The target was the OTU domain of zebrafish ubiquitin thioesterase OTU1: VERRVVPADNSCLFTSVNYVMEGGVYDPACASEMRGLIAQIVASDPTAYSEAVLGKTNEEYCTWIRRDDTWGGAIEVSILSKFYQCEICVVDTQTVRVDRFGEDAGYTKRVLLIYDGIHYDPLQKV

The starting binder was an antibody Fv: VH: QITLKESGPTLVKPTQTLTLTCTVSGFSVSRNSVNWIRQPPGKALEWLGVIYSAGRTVYNAAFMSRLTITKDNSKNQVVLTMNNMDPVDTATYYCARANVLMPSLPLAYWGQGTLVTVSS VL: DIQMTQSPSSLSASVGDRVTITCKASQDISDMLAWYQQKPGKAPKLLIYDASTRATGVPDRFSGSGYGTDFTFTISSLQPEDIATYFCQQSWALTYTFGQGTKLEIK

Backbone model:
């Protein structure tokens, strides 16, 4: 696999996920849609996405994630893994760990991201 | 110029399967979502579902048992299939695209709609 | 599902009048609300999104306000071409839902 660099902005998780899911295309417009989709998923299931899970109320989270100055993390990766029905592996260069999202769901597809403690980039199979 | 256009039969019999096609131009269904909405005569709009660029779908729970949305990226088309049609399903059917740059994801672009009548 | 209730269901007004339509959500939807105009035989046209922002090309006489559950749509000075049915719609949740509509007629 090779690292493909996306712009280092507040939305790099979303653009990295779109890149690996959409055939290796950087699309900066995708972040707003993904943030909106995640917010709608969370808003639609407040039992699954409770304050205990989110660290804030469901309504606060949904407003928060829609802002373009917020950073995505593990909750968003987990939601996107389920949405795409795809295992998402995050290679953390700081801890030298791989975090696997959706590994127990029986998905047959897998994509990889690299994370350095601040920034996400896609890893593309060559 | 962004356009969407619905096409398909205007009359179906009860129990038959409805198939409608949304042909789009000015954007690609490979990179954009497309929604289906219907409006029974004189009644409120009902959102049916959406297909996203990656091919994942979300359906209105009221219709999901008999509703399928698919797409053909090469033809730039989205297809609505609804099984077991009933006279209450008589409506104008629209395809629409959200403006994804707006936080509320409003339905900014609509086809002109096609009326489907379900009767014997 | 989130129910959207509009009031009134129909309205008759004169050219130049100020027209107000309300929309109430069954739960808090923040500002995730849009208003559409639908003329007879036509598709809906987006007028207002994010509760209060006019879509491109929409005249200044159209405005919206509200947050949470209670929303208001206003035409400041009714024009003859504003005869239509007006709908609100929430996009807070995955399943979009619409108000039942307000039919606006000229006296």
């Amino acid at each position: 696999v090779e690292r493909r660099v996306v712009p280092a902005d507040n939305s790099c998780l979303f653009t990295s996920v779109n890149y690996v899911m959409e055939g290796g295309v950087y699309d900066p417009a995708c972040a707003s849609e993904m943030r909106g989709l995640i917010a709608q998923i969370v808003a639609s299931d407040p039992t699954a996405y409770s304050e205990a899970v989110l660290g804030k109320t469901n309504e606060e989270y949904c407003t928060w994630i829609r802002r373009d100055d917020t950073w995505g993390g593990a909750i968003e990766v987990s939601i996107l893994s389920k949405f795409y029905q795809c295992e998402i592996c995050v290679v953390d260069t700081q801890t030298v760990r791989v975090d696997r999202f959706g590994e127990d769901a029986g998905y047959t597809k897998r994509v990889l991201l690299i994370y350095d403690g601040i920034h996400y980039d896609p890893l593309q199979k060559v | 110029q962004i356009t969407l256009k619905e096409s398909g039969p205007t009359l179906v019999k009860p129990t038959q399967t409805l198939t409608l096609t949304c042909t789009v131009s000015g954007f690609s269904v490979s990179r954009n979502s497309v929604n289906w909405i219907r409006q029974p005569p004189g009644k409120a709009l009902e959102w049916l579902g959406v297909i996203y660029s990656a091919g994942r779908t979300v359906y209105n729970a009221a219709f999901m048992s008999r509703l399928t949305i698919t797409k053909d990226n090469s033809k730039n088309q989205v297809v609505l299939t609804m099984n077991n049609m009933d006279p209450v399903d008589t409506a104008t059917y629209y395809c629409a695209r959200a403006n994804v740059l707006m936080p509320s994801l409003p339905l900014a672009y609509w086809g002109q709609g096609t009326l489907v009548t379900v009767s014997s | 599902d989130i129910q959207m209730t509009q009031s009134p269901s129909s309205l008759s007004a004169s050219v130049g009048d100020r027209v107000t339509i309300t929309c109430k959500a069954s739960q808090d939807i923040s500002d995730m609300l849009a208003w559409y105009q639908q003329k007879p035989g036509k598709a809906p046209k987006l007028l207002i999104y994010d509760a209060s922002t006019r879509a491109t090309g929409v005249p200044d006489r159209f405005s919206g306000s509200g947050y949470g559950t209670d929303f208001t749509f206003t035409i400041s000075s009714l024009q003859p071409e504003d005869i239509a049915t007006y709908f609100c719609q929430q996009s807070w949740a995955l399943t979009y839902t619409f108000g039942q509509g307000t039919k606006l007629e000229i006296k």

The site was largely helical, taking in target residues from Ala29 to Ser44, Glu59 to Arg66 and Lys82 to Tyr84, with Glu22, Val25, Asp27 and Gln85 in loops. The heavy chain covered the areas around Glu33 and Phe83, while the light chain faced Gln40, Ala43 and Arg66.

Binder residues carry H: or L: for the heavy or light chain and are numbered sequentially along each; target residues have no prefix. All structures and binding effects described here were computed, not measured. Each round was compared with the baseline, the best design up to that point.

Round 1 changed H:Ala54 to Asn in CDR-H2, and the modelled complex appeared more stable than the starting one. Alanine had rested against Tyr84 and made a backbone hydrogen bond to Glu22. Asparagine instead lay against Phe83 and hydrogen-bonded to its backbone. An amide able to pair with the target's main chain probably outweighed the losses, which included the bond from H:Ser33 to Glu33. This variant became the baseline.

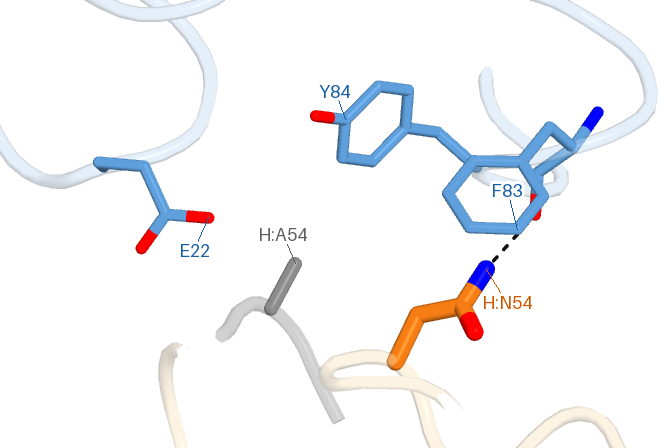
H:Ala54 to Asn, with the old side chain in gray, the new one in orange, and target Glu22, Phe83 and Tyr84 in blue. In every panel, a dashed line is a polar contact in that particular model; the description keeps to bonds found in a majority of the models.

Round 2 built H:Pro103 to Leu into CDR-H3, giving a weaker predicted binder. Proline had only grazed Ser32, Gly36 and Arg66. Leucine packed against Arg66 and made a backbone hydrogen bond to it, but H:Asn54 lost its bond to Phe83. Proline, whose ring may have helped hold the loop's shape, was retained.

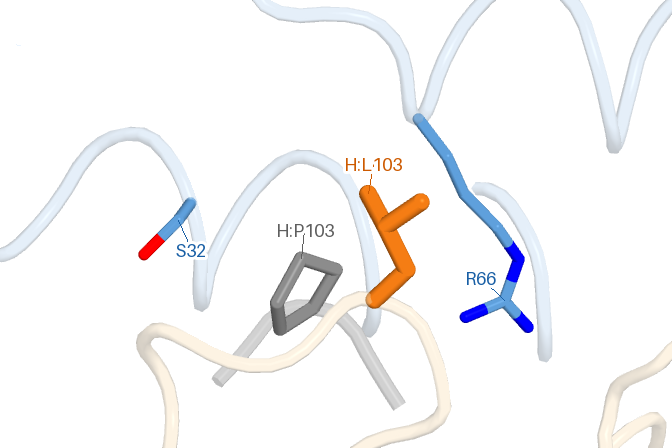
H:Pro103 to Leu, beside target Ser32 and Arg66.

Round 3 combined H:Asn32 to Arg in CDR-H1 with H:Leu101 to Ser in CDR-H3, and predicted affinity improved over the baseline. Asparagine had made no lasting contact, whereas arginine formed salt bridges with Asp27 and Glu33. Serine gave up leucine's packing against Ala29 and only brushed Ser32. A positive charge reaching this acidic patch was a plausible explanation, although neither change was tested alone. Both were carried forward.

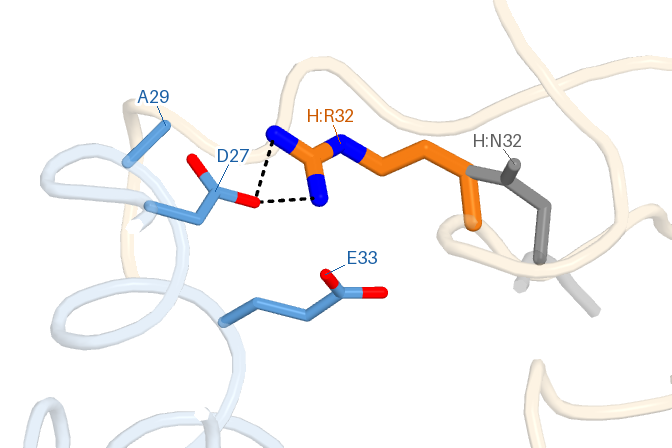
H:Asn32 to Arg, with target Asp27, Ala29 and Glu33.

Round 4 paired H:Tyr52 to Ile with H:Arg56 to Met in CDR-H2, and the computed result was far worse. Tyrosine had covered Leu37 and Phe83, but isoleucine reached only Phe83. Methionine also settled on Phe83, giving up arginine's contact with Gln85 and its hydrogen bonds to the backbone of Lys82 and Phe83. Either the missing ring or the missing donors could have been responsible, and neither change was kept.

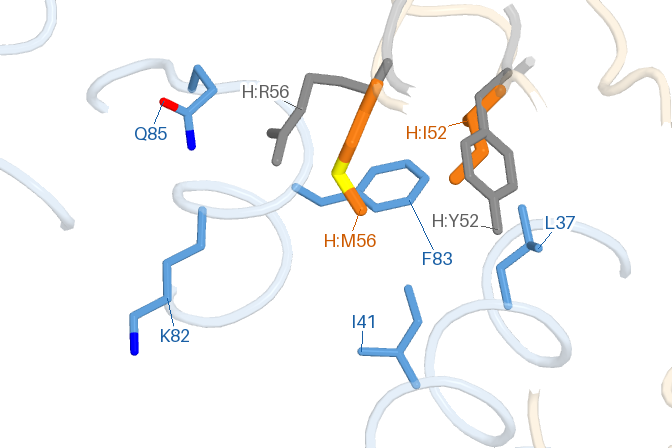
H:Tyr52 to Ile and H:Arg56 to Met, among target Leu37, Ile41, Lys82, Phe83 and Gln85.

In round 5, with H:Val100 changed to Leu in CDR-H3, predicted affinity declined. Both residues packed against Glu33, but the backbone hydrogen bond moved from Glu33 to Ser32. H:Arg32 also lost its salt bridge to Glu33, and H:Arg56 its bond to Lys82. The longer side chain may have shifted the fit in this particular baseline, which kept its valine.

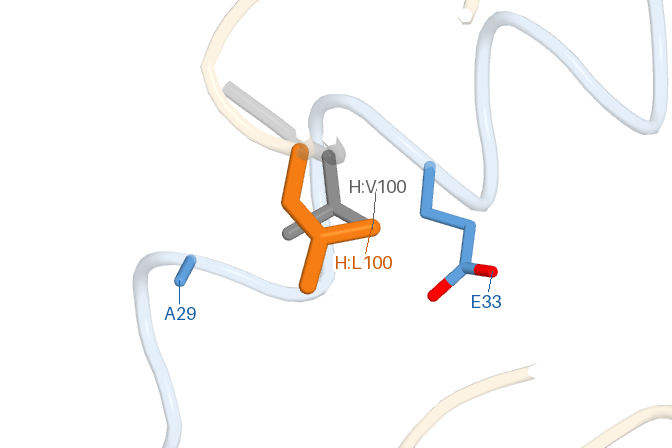
H:Val100 to Leu, near target Ala29 and Glu33.

Round 6 evaluated H:Arg31 to Ser in CDR-H1 together with H:Arg56 to Tyr, and the prediction was unfavorable. Arginine at H:31 had leaned on Val25, while serine found no steady partner. Tyrosine packed against Phe83 without replacing the hydrogen bonds to the target backbone. New light-chain contacts with Arg66 apparently did not compensate. The pair was dropped, with each change's share of the cost unresolved.

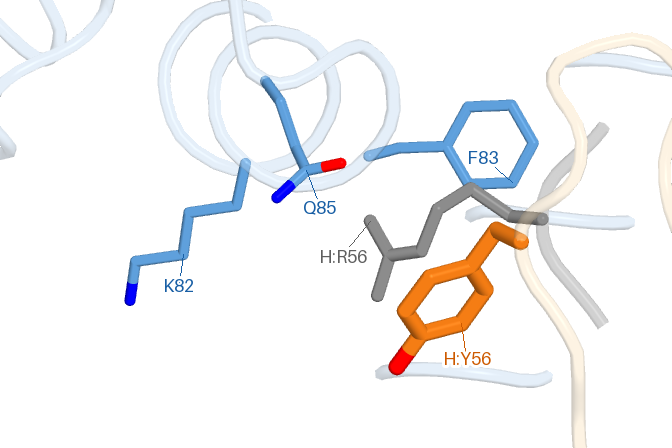
H:Arg56 to Tyr, facing target Lys82, Phe83 and Gln85.

Carrying H:Leu105 to Thr in CDR-H3, the modelled complex of round 7 appeared much less stable than the baseline. Leucine had lain against Glu33 and Gly36, whereas threonine scarcely reached Gln40. Glycine leaves a hollow on a helix surface, which leucine probably filled better than the shorter, more polar threonine. The salt bridge from H:Arg32 to Glu33 also disappeared, and leucine stayed.

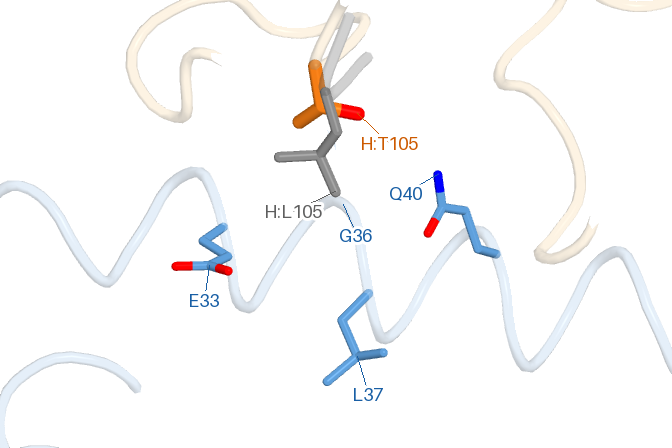
H:Leu105 to Thr, with target Glu33, Gly36, Leu37 and Gln40.

The round 8 variant, H:Arg56 to Asp, was predicted to be a far weaker binder. Aspartate only skimmed Phe83 and Gln85, and the bonds to the backbone of Lys82 and Phe83 vanished. Backbone carbonyls pair with hydrogen-bond donors, so a short, negatively charged acceptor was probably a poor match. The change was rejected.

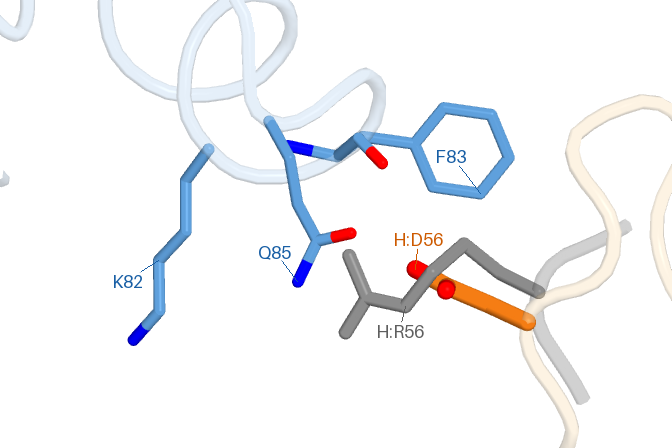
H:Arg56 to Asp, opposite target Lys82, Phe83 and Gln85.

Round 9 joined H:Arg56 to Lys with H:Val100 to Thr, and predicted affinity showed no real departure from the baseline. Lysine traded arginine's bonds to the target backbone for packing against Phe83. Threonine, similar in shape to valine, kept the Glu33 contacts and added a backbone bond to Ser32. Retaining a positive charge at H:56 may have been enough, or threonine may have offset a loss. Neither was adopted.

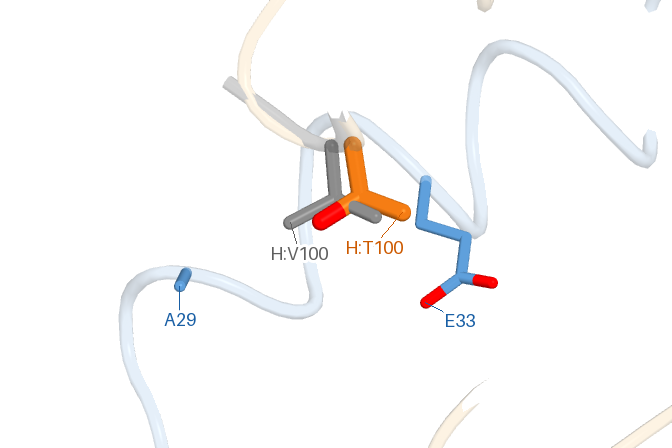
H:Val100 to Thr, beside target Ala29 and Glu33.

Round 10 changed L:Trp92 to Gln in CDR-L3, with no appreciable difference in computed binding. Tryptophan had spread across Ala43, Glu59 and Cys62. Glutamine kept the Ala43 contact and hydrogen-bonded to Arg66, so a polar interaction seemed to make up for lost packing. Tryptophan remained in the baseline.

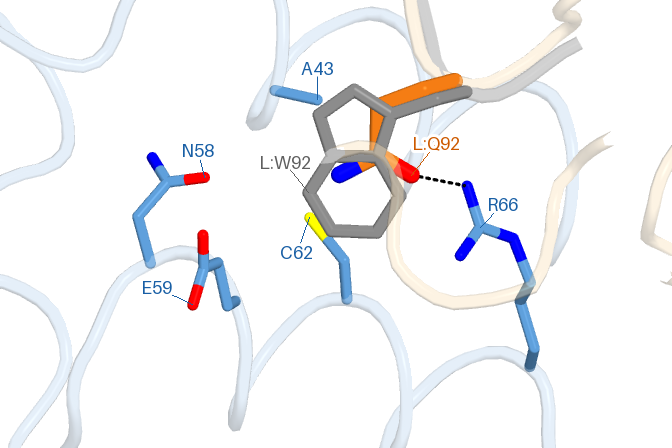
L:Trp92 to Gln, among target Ala43, Asn58, Glu59, Cys62 and Arg66.

For round 11, H:Met102 to Thr in CDR-H3, predicted affinity improved. Both residues made only glancing contact with Ser32, so the local contacts did not explain the gain. Elsewhere, L:Trp92 gained packing and a backbone hydrogen bond with Arg66, while L:Tyr67 lost a bond to Glu59, suggesting an indirect effect on the fit. Threonine entered the baseline.

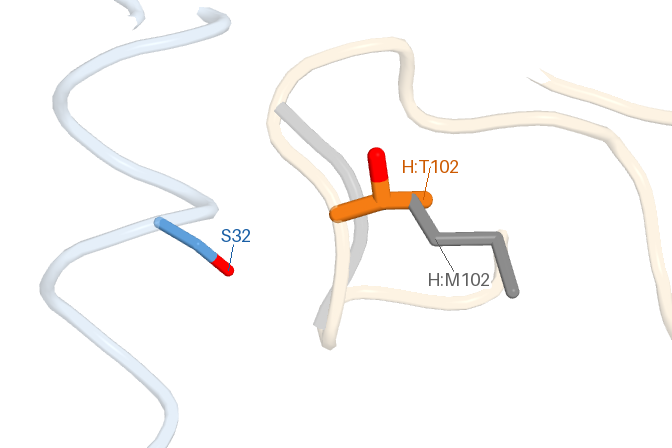
H:Met102 to Thr, next to target Ser32.

Round 12 evaluated H:Val100 to Leu on this new baseline, and the prediction was neutral. Valine now already made a backbone bond to Ser32 and packed against Glu33, and leucine did the same. H:Arg32 again lost Glu33, while H:Ser33 gained bonds to it. The contrast with round 5 suggested that leucine's cost depended on the surrounding loop. Valine was kept.

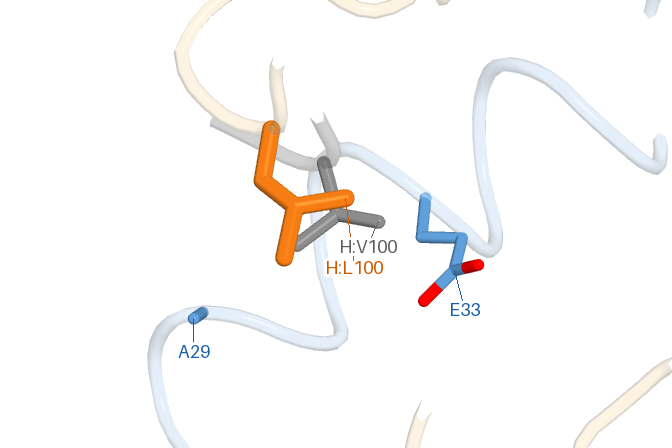
H:Val100 to Leu, shown with target Ala29 and Glu33.

With L:Trp92 changed to Tyr in round 13, the modelled complex appeared about as stable as the baseline. The smaller ring held on to Ala43 and Cys62 but let go of Glu59 and Arg66. L:Ser30 picked up a hydrogen bond to Arg66, which may have compensated. The baseline was unchanged.

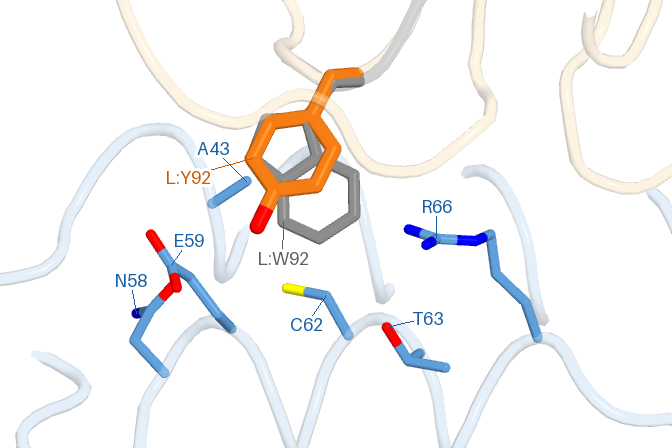
L:Trp92 to Tyr, with target Ala43, Asn58, Glu59, Cys62, Thr63 and Arg66.

The round 14 variant, H:Val100 to Ser, was predicted to bind neither more strongly nor more weakly. Serine lost the backbone bond to Ser32 but still packed against Glu33, and the salt bridges of H:Arg32 survived. Valine's hydrophobic bulk therefore seemed dispensable, though serine was not carried forward.

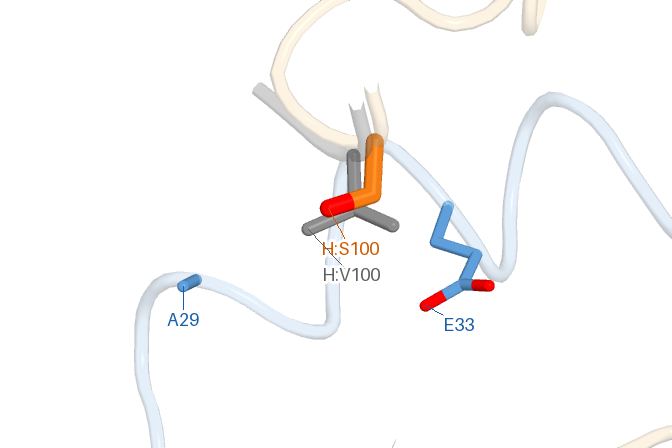
H:Val100 to Ser, near target Ala29 and Glu33.

Round 15 combined H:Ser33 to Lys in CDR-H1 with H:Leu105 to Thr, and the computed result was worse. Serine had only grazed Glu33, and lysine did no more than brush Glu33 and Gln40. Threonine again gave up the packing against Glu33 and Gly36, a likely cause given round 7. The decline was smaller this time, but the baseline also differed, so lysine could not be credited. Both changes were discarded.

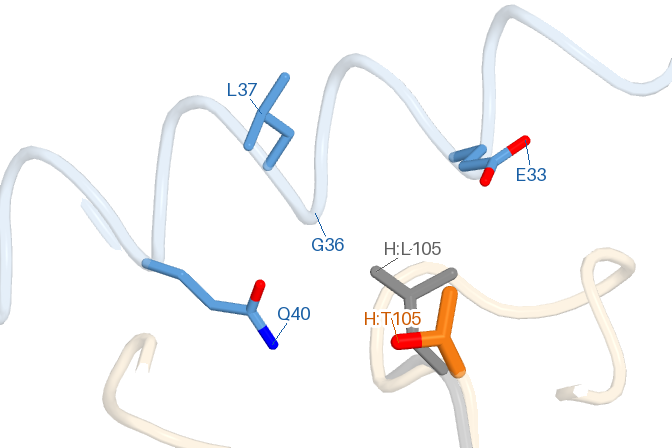
H:Leu105 to Thr, alongside target Glu33, Gly36, Leu37 and Gln40.

The best design overall came from round 11 and carried H:Asn32 to Arg, H:Ala54 to Asn, H:Leu101 to Ser and H:Met102 to Thr. It was predicted to bind far better than the start, and its interface was modelled with confidence.

Its sequence was: VH: QITLKESGPTLVKPTQTLTLTCTVSGFSVSRRSVNWIRQPPGKALEWLGVIYSNGRTVYNAAFMSRLTITKDNSKNQVVLTMNNMDPVDTATYYCARANVSTPSLPLAYWGQGTLVTVSS VL: DIQMTQSPSSLSASVGDRVTITCKASQDISDMLAWYQQKPGKAPKLLIYDASTRATGVPDRFSGSGYGTDFTFTISSLQPEDIATYFCQQSWALTYTFGQGTKLEIK

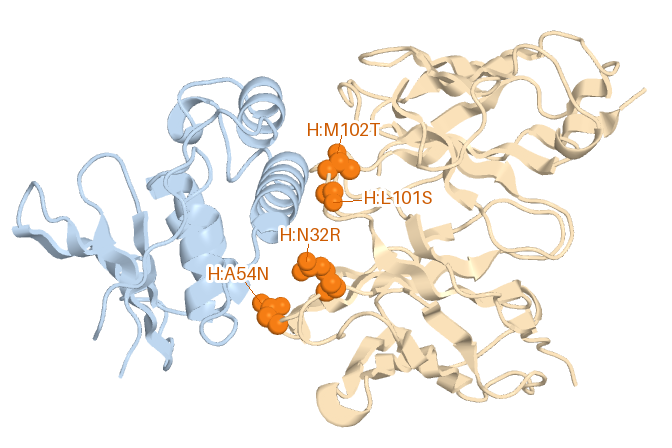
The whole final complex, with the target in pale blue, the binder in pale orange, and side chains that differ from the start as orange spheres.

Against this target, the predictions favored leucine at H:105 to cover Gly36, and hydrogen-bond donors facing the backbone around Phe83: asparagine at H:54 and a long, positive side chain at H:56. They also favored threonine at H:102 and, as a pair, H:Arg32 against Asp27 and Glu33 with serine at H:101. H:Tyr52 over Leu37 and Phe83, and H:Arg31, finally bridged to Asp27, looked worth keeping, though each was replaced only alongside another change. L:Ser91, L:Leu94 and L:Tyr96 held Gln40 but were never varied.

There was more freedom at L:92, where glutamine or tyrosine roughly matched tryptophan, and at H:100, where serine sufficed and leucine was neutral at best. The predictions argued most strongly against an acidic residue at H:56 or a short polar one at H:105, and also against replacing H:Pro103 with leucine, despite the contact it added.